# Fitting a nanobody around a proline on a DUF952 protein

A proline at the end of a loop, just ahead of a short strand, marked the middle of this site on a DUF952 domain-containing protein from an Acidimicrobiales bacterium. All structures and binding outcomes here came from computation, and none was measured.

Target sequence: MLLHIISKSDLERAKASGEIAPPSLESEGFVHCSYPDQLLIPANQRFHGRSDLVALVLNPAAIAQPLVVEDSYGSGTSFPHVYGPIPMDAIDRVIDFQPEPDGSFVLPPALRDSSHPDPESS

Starting nanobody: EVQLVESGGGQVETGGSLRLSCQASGSTSSILGMAWFRQRPGKEREFVATIIWSDGSTTYGSSVKGRFTISRDNAKSTVYLQMNSLKPEDTAVYYCYAQQAYGNSWGQGTQVTVSS

Structure prediction before any mutation:
Amino acid sequence: MLLHIISKSDLERAKASGEIAPPSLESEGFVHCSYPDQLLIPANQRFHGRSDLVALVLNPAAIAQPLVVEDSYGSGTSFPHVYGPIPMDAIDRVIDFQPEPDGSFVLPPALRDSSHPDPESS
Amino acid sequence: EVQLVESGGGQVETGGSLRLSCQASGSTSSILGMAWFRQRPGKEREFVATIIWSDGSTTYGSSVKGRFTISRDNAKSTVYLQMNSLKPEDTAVYYCYAQQAYGNSWGQGTQVTVSS
């Protein structure tokens, strides 16, 4: 399950343009994505207290741009990055993503029933 | 499985041009798009360009936009990178990349050296 955190206003912009092209695509060269077991890392580091967000569930088979799992910032954790705009037809689900009263995020219930795939050898 | 072989690298003077090629073989019907990445000395790998296999649309890294052009031939198995107005900063190993629905493939890379 591939996830992307985006604001509701940026999702409306993507609907109008036909593609998801957040500011990171221009400034960093890629779209930030995550798997369910790492979603809260960017959520709590980059989006703390934001109440205007959704989590997009993306279909990787609809993404023809490079989808590269890498640790671009030396954090010790690799994240999926998409090197190009993501087409709107790659969106499987839109999940409301609200912080707790203290501004922190927990994994939404809708994402807890999708089991993490067995670890791949490597 | 897809195998990728780059060619066309070499040495060129500042302001010059080079054309890289990447030929895919194996399960090439599984390719959704192809791309070029590069790794400059002492730097992280950097995105250069992508071409979408189904519609031919392209995306470029900001450092190469307007100078580099990605293209494909009608065979769908080969992509090219036309590199114009080359700068010493373009000196890198250039890697071909193929995106598949259930994985990806990398080439071994080809060296491009731009002398001042």

Numbering is sequential along each chain, with no antibody scheme. The proline was the target's Pro66, and the nanobody's Phe37, Thr50, Tyr97 and Gln99 gathered around it. Every substitution below was made in the nanobody and compared with the current lead, initially the starting design.

## 1. Tyrosine 97 to lysine

Tyr97, in CDR3, lay against the target's Pro66 and Val68 and hydrogen-bonded to the Leu67 backbone. Lysine was a probable impairment, and a large one. No reliable pose emerged, perhaps because a flexible, charged chain could not replace a flat ring on these nonpolar residues.

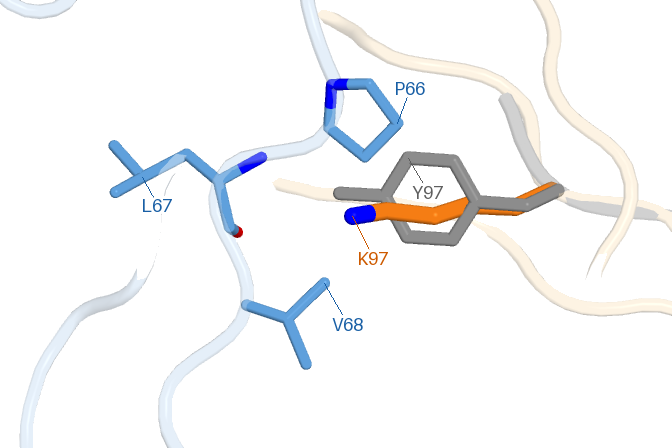
Tyrosine 97 (gray) to lysine (orange), overlaid on the lead's pose, with the target's Pro66, Leu67 and Val68 in blue. Only one of the repeated predictions is pictured each time, with dashes for its possible hydrogen bonds; the text follows the consensus of the predictions, so the two can differ.

## 2. Isoleucine 52 to leucine

Ile52, in CDR2, rested on the target's Ala64 and Gln65. With leucine, predicted affinity fell sharply, and the nanobody could not be placed with confidence. Leucine branches farther from the backbone than isoleucine, so it may have put bulk where the target's loop left no room.

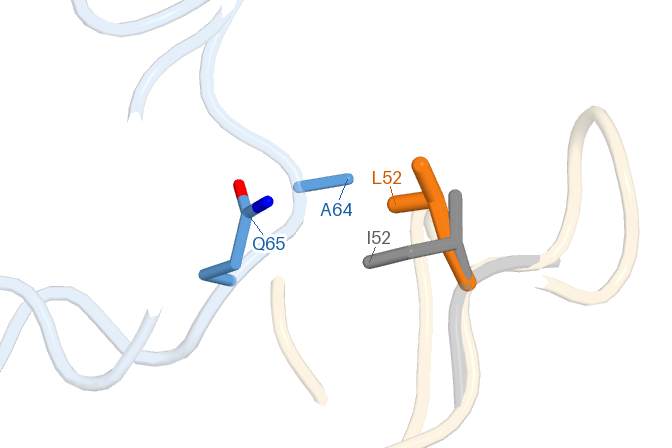
Isoleucine 52 to leucine, overlaid on the lead's pose beside target Ala64 and Gln65.

## 3. Leucine 32 to proline

Leu32, in CDR1, leaned on the target's Ala64. The proline mutant looked like a far worse binder than the current lead in the model. Its pose was uncertain. Proline shortens the side chain and restricts the backbone, either of which could have spoiled the fit.

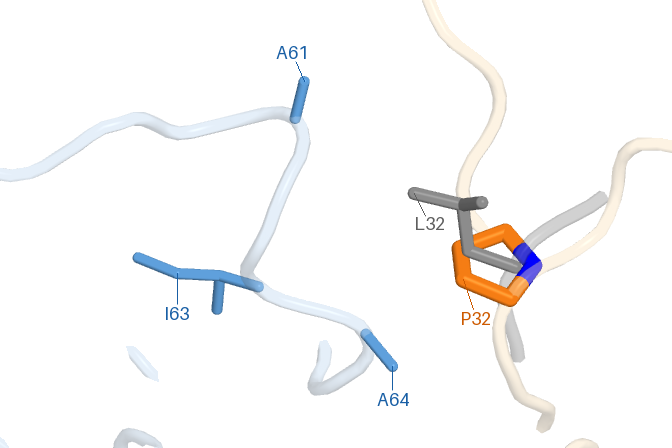
Leucine 32 to proline, near target Ala61, Ile63 and Ala64.

## 4. Glycine 33 to isoleucine

Gly33, also in CDR1, only grazed the target's Ala64. With isoleucine there, computed binding suffered badly. No convincing complex formed, which suggested that the branched side chain took space needed by the target's loop.

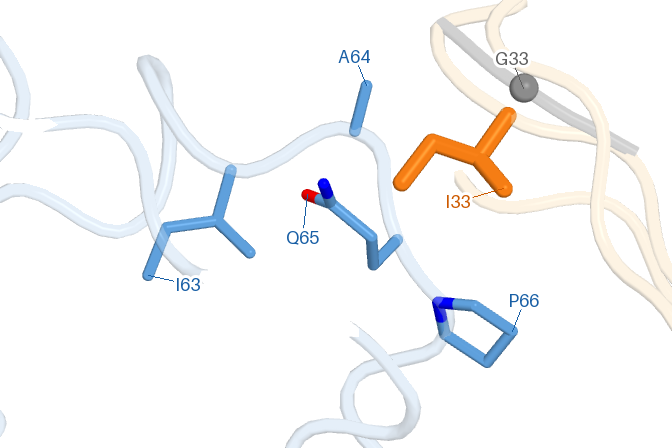
Glycine 33 to isoleucine, overlaid on the lead's pose beside target residues Ile63 through Pro66.

## 5. Leucine 32 to tyrosine

This mutant put an aromatic ring in place of the leucine touching the target's Ala64. The likely result was a severe impairment. The model settled on no dependable pose, possibly because the long, rigid ring could not follow the surface as leucine did.

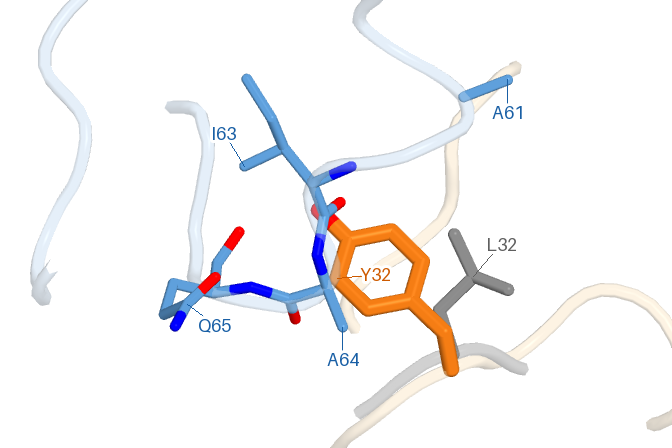
Leucine 32 to tyrosine, overlaid on the lead's pose near target Ala61, Ile63, Ala64 and Gln65.

## 6. Leucine 32 to histidine

Histidine offered the target's Ala64 a smaller ring in place of Leu32. Affinity was expected to decrease, though less than with proline or tyrosine. His32 still reached Ala64, but a polar ring was probably a poorer partner for a methyl group than leucine's aliphatic tip.

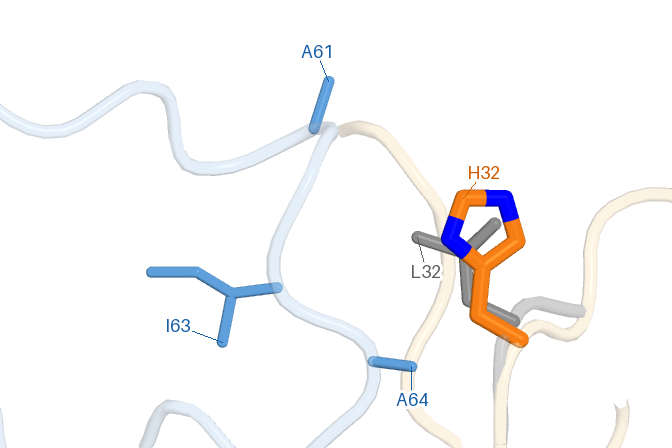
Leucine 32 to histidine, with target Ala61, Ile63 and Ala64.

## 7. Tyrosine 97 to tryptophan

Tryptophan enlarged the ring that covered the target's Pro66 and Val68 and bonded to the Leu67 backbone. In the prediction, this mutant looked much weaker than the current lead and had no trustworthy pose. Being aromatic was apparently insufficient, since tryptophan is wider than tyrosine and places its hydrogen-bond donor differently.

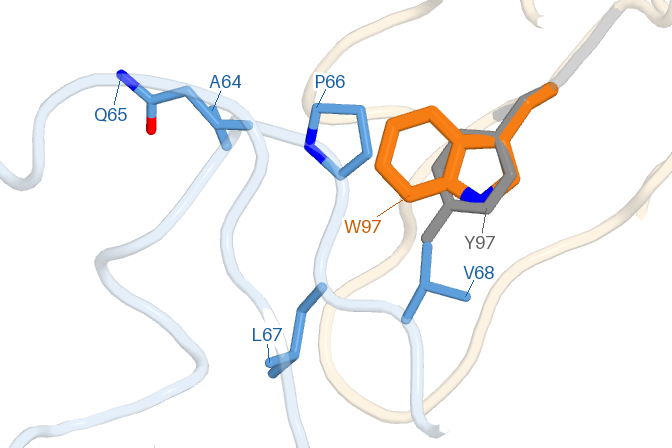
Tyrosine 97 to tryptophan, overlaid on the lead's pose along target residues Ala64 through Val68.

## 8. Threonine 50 to glycine

Thr50, in CDR2, sat against the target's Pro66. Without its side chain, modelled binding suffered heavily. Gly50 made no lasting contact with the target, so the substitution probably left a gap beside the proline ring.

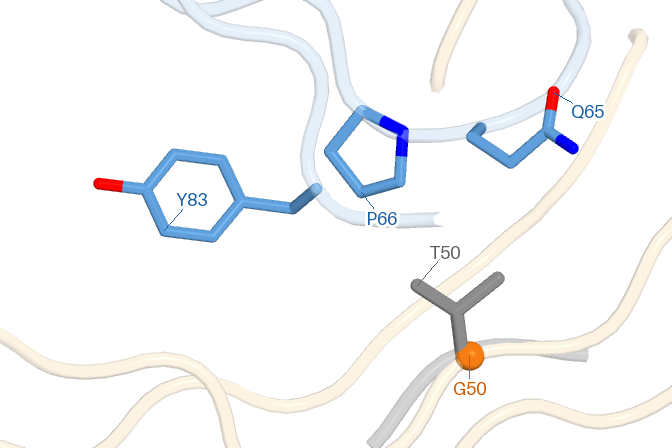
Threonine 50 to glycine, near target Gln65, Pro66 and Tyr83.

## 9. Isoleucine 52 to serine

Serine replaced the isoleucine resting on the target's Ala64 and Gln65. This was a probable improvement, and the mutant became the current lead.

Ser52 only brushed Ala64, while the nanobody's Leu32 gained contact with the target's Ala61. Taken with the leucine result, this suggested a cramped position, where a smaller side chain let neighbouring CDR1 settle onto the target.

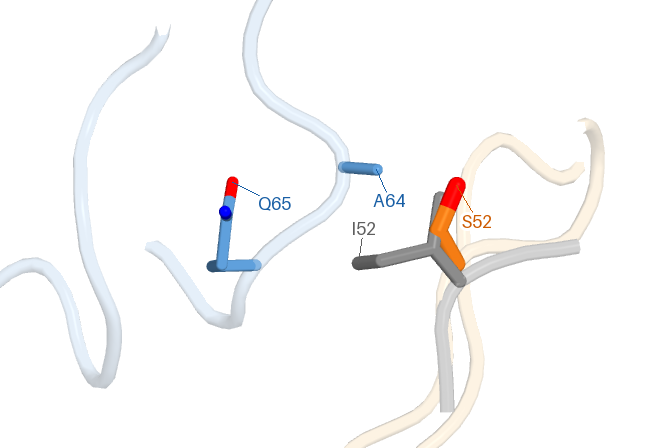
Isoleucine 52 to serine, beside target Ala64 and Gln65.

## 10. Alanine 35 to phenylalanine

Ala35, at the end of CDR1, made slight contact with the target's Pro66. With phenylalanine, affinity was predicted to drop steeply. The complex lost any well-defined pose, probably because the residues already surrounding Pro66 left no space for another ring.

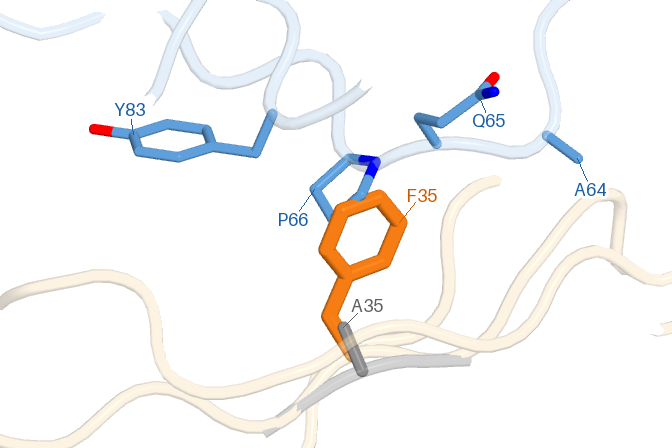
Alanine 35 to phenylalanine, overlaid on the lead's pose near target Ala64, Gln65, Pro66 and Tyr83.

## 11. Glycine 33 to arginine

Arginine put a long, charged side chain where Gly33 skimmed the target's Ala64. The mutant came out as a far poorer predicted binder than the current lead. As with isoleucine, its placement was unreliable, and crowding was the simplest explanation for both.

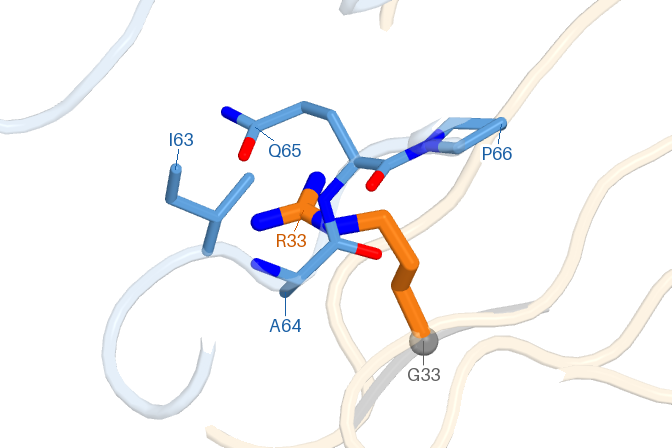
Glycine 33 to arginine, overlaid on the lead's pose beside target residues Ile63 through Pro66.

## 12. Glutamine 99 to lysine

Gln99, in CDR3, ran along the target's Ala64, Gln65, Pro66 and Leu67 and hydrogen-bonded to the Leu67 backbone. With lysine, computed binding improved, and this substitution joined Ser52 in the current lead.

Lys99 still lay against Ala64 and Leu67, but its hydrogen bonds went to the backbone of the target's Pro60 and Ile63. Carbonyl oxygens near the end of a helix often make good partners for lysine's ammonium group, which may explain the gain. Elsewhere, the nanobody's Tyr102 picked up the target's Ala61, and Phe37 took over from Tyr97 against the target's Val68.

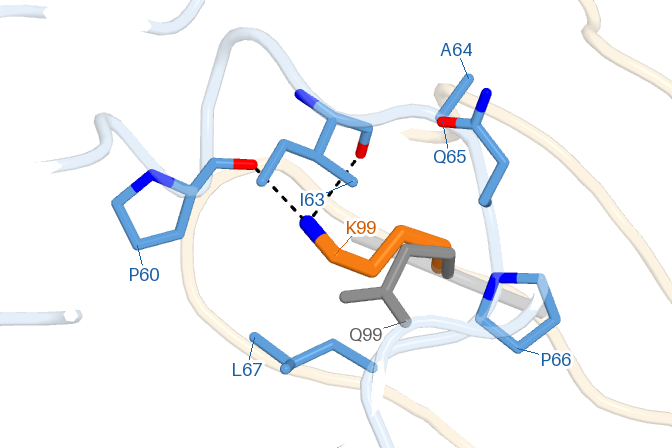
Glutamine 99 to lysine, with target Pro60 and residues Ile63 through Leu67.

## 13. Threonine 50 to leucine

Leucine lengthened the side chain that met the target's Pro66 from CDR2. The predicted effect was a large impairment. Leu50 touched both Gln65 and Pro66, but the nanobody's Phe37 lost the target's Val68. The extra bulk may have wedged the surfaces apart. With glycine apparently too small, threonine seemed about the size this space allowed.

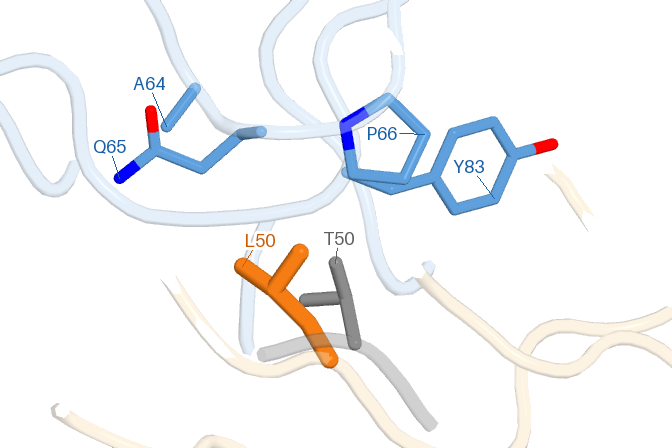
Threonine 50 to leucine, near target Ala64, Gln65, Pro66 and Tyr83.

## 14. Tyrosine 97 to lysine, alongside Ser52 and Lys99

In the current lead, Tyr97 touched the target's Pro66 and bonded to the Leu67 backbone, but no longer covered Val68. With lysine, expected affinity again decreased greatly, and no credible pose was found. Tyrosine's value therefore seemed to lie at Pro66 and Leu67, with or without the Val68 contact.

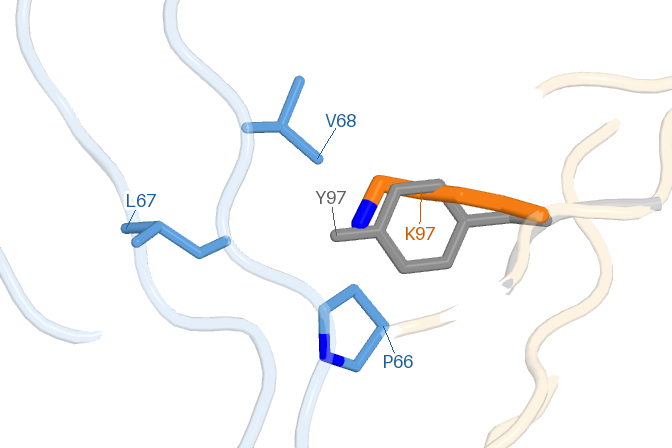
Tyrosine 97 to lysine, overlaid on the lead's pose with target Pro66, Leu67 and Val68.

## 15. Glutamine 100 to methionine

Gln100, in CDR3, had no consistent contact with the target. The methionine mutant looked neither better nor worse than the current lead in the model, and Gln100 stayed. Met100 also stood clear of the target, so its greasier side chain presumably had nothing to bury against.

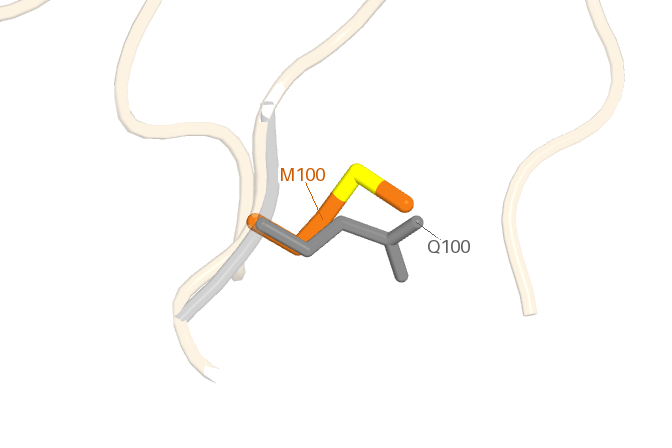
Glutamine 100 to methionine, with no target residue close enough to draw.

## 16. Tyrosine 97 to aspartate

Aspartate put a short acid in place of the ring that met the target's Pro66 and the Leu67 backbone. Predicted binding suffered greatly.

Asp97 hardly reached Pro66, the hydrogen bond disappeared and the pose moved. The nanobody's Tyr102 lost the target's Ala61, and its Trp106 lost the target's Val68. Together with lysine and tryptophan, this suggested that tyrosine's particular shape and hydrogen bond helped position the whole nanobody.

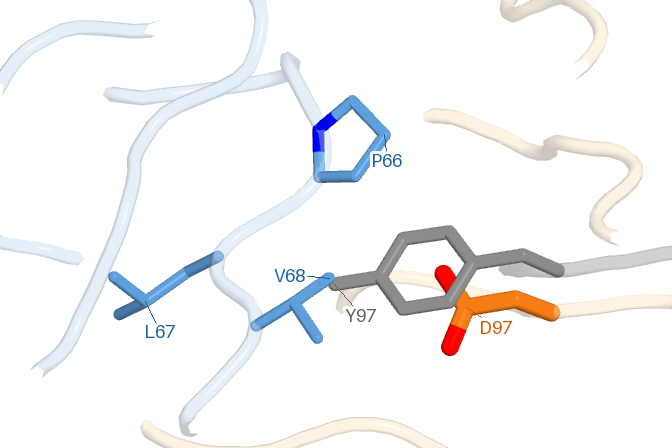
Tyrosine 97 to aspartate, beside target Pro66, Leu67 and Val68.

## 17. Asparagine 104 to serine

Asn104, in CDR3, hydrogen-bonded to the backbone of the target's Leu67. Serine was a probable wash, so the current lead kept asparagine. Ser104 made no persistent contact with the target. The lost bond was apparently worth little, perhaps because water could replace it.

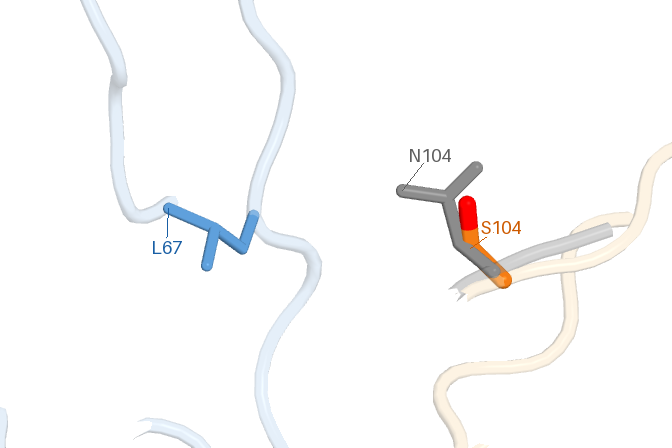
Asparagine 104 to serine, next to target Leu67.

## 18. Threonine 59 to tryptophan

Thr59, in CDR2, just reached the target's Pro85. With tryptophan, predicted affinity increased, and the substitution was carried into the current lead.

Trp59 spread across the target's Leu25, Gly84 and Pro85. A leucine, a glycine and a proline offer a largely nonpolar surface suited to a broad indole ring. This patch lay off to the side of Pro66, where there was apparently room to add bulk.

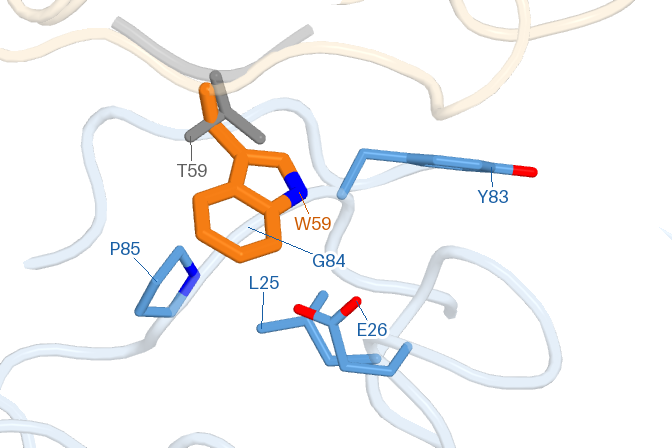
Threonine 59 to tryptophan, with target Leu25, Glu26, Tyr83, Gly84 and Pro85.

## 19. Glycine 33 to alanine

Alanine added only a methyl group where Gly33 lightly touched the target's Ala64. The mutant looked like a worse binder than the current lead in the prediction, so glycine remained.

Ala33 pressed on Ala64 and the nanobody's Tyr97 regained the target's Val68, but Lys99 lost its own contact with Ala64. Even a methyl may have displaced the target's loop, a milder form of the crowding inferred for isoleucine and arginine.

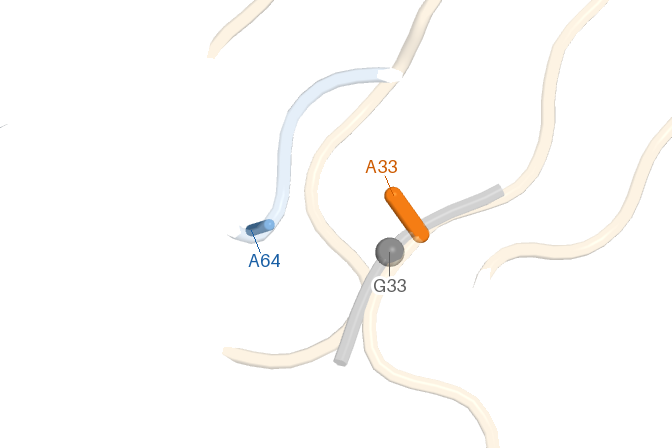
Glycine 33 to alanine, beside target Ala64.

## The resulting design

The best design combined isoleucine 52 to serine, glutamine 99 to lysine and threonine 59 to tryptophan. It was predicted to bind far better than the starting nanobody, with a confidently modelled interface.

Final nanobody: EVQLVESGGGQVETGGSLRLSCQASGSTSSILGMAWFRQRPGKEREFVATISWSDGSTWYGSSVKGRFTISRDNAKSTVYLQMNSLKPEDTAVYYCYAKQAYGNSWGQGTQVTVSS

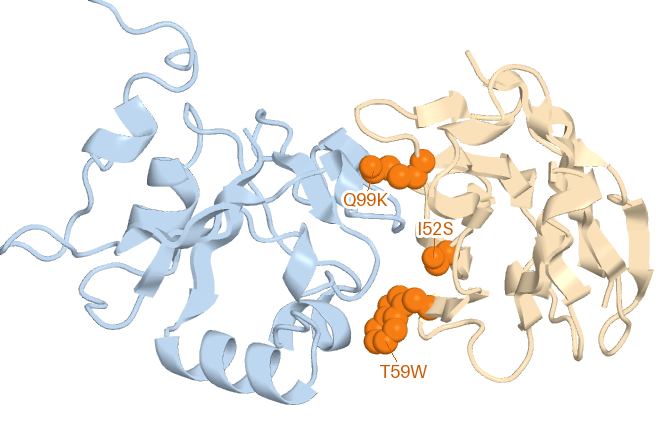
The final complex, with the target in pale blue, the nanobody in pale orange and the substituted side chains as orange spheres.

## What the target wanted

The predictions favored a close, largely nonpolar fit around the target's Pro66. That meant tyrosine at nanobody position 97, bonded to the Leu67 backbone, with a modest threonine at 50 and a small alanine at 35. The framework's Phe37, Phe47 and Trp106 completed the cover over the target's Pro66, Val68 and Tyr83, although none was varied.

Around the target's Ala61 and Ala64, the model preferred aliphatic leucine at nanobody position 32, glycine at 33 and a small residue such as serine at 52. It favored lysine at 99 for reaching the Pro60 and Ile63 backbone, and tryptophan at 59 for covering Leu25, Gly84 and Pro85. Positions 100 and 104 each tolerated the one substitution tried.

The predictions argued against replacing Tyr97, putting a ring at 32, adding bulk at 33 or 35, using leucine at 52, and either stripping or enlarging Thr50. Extra size was favored only on the open patch by the target's Pro85, while near Ala64 and Pro66 even a new contact could come with weaker predicted binding.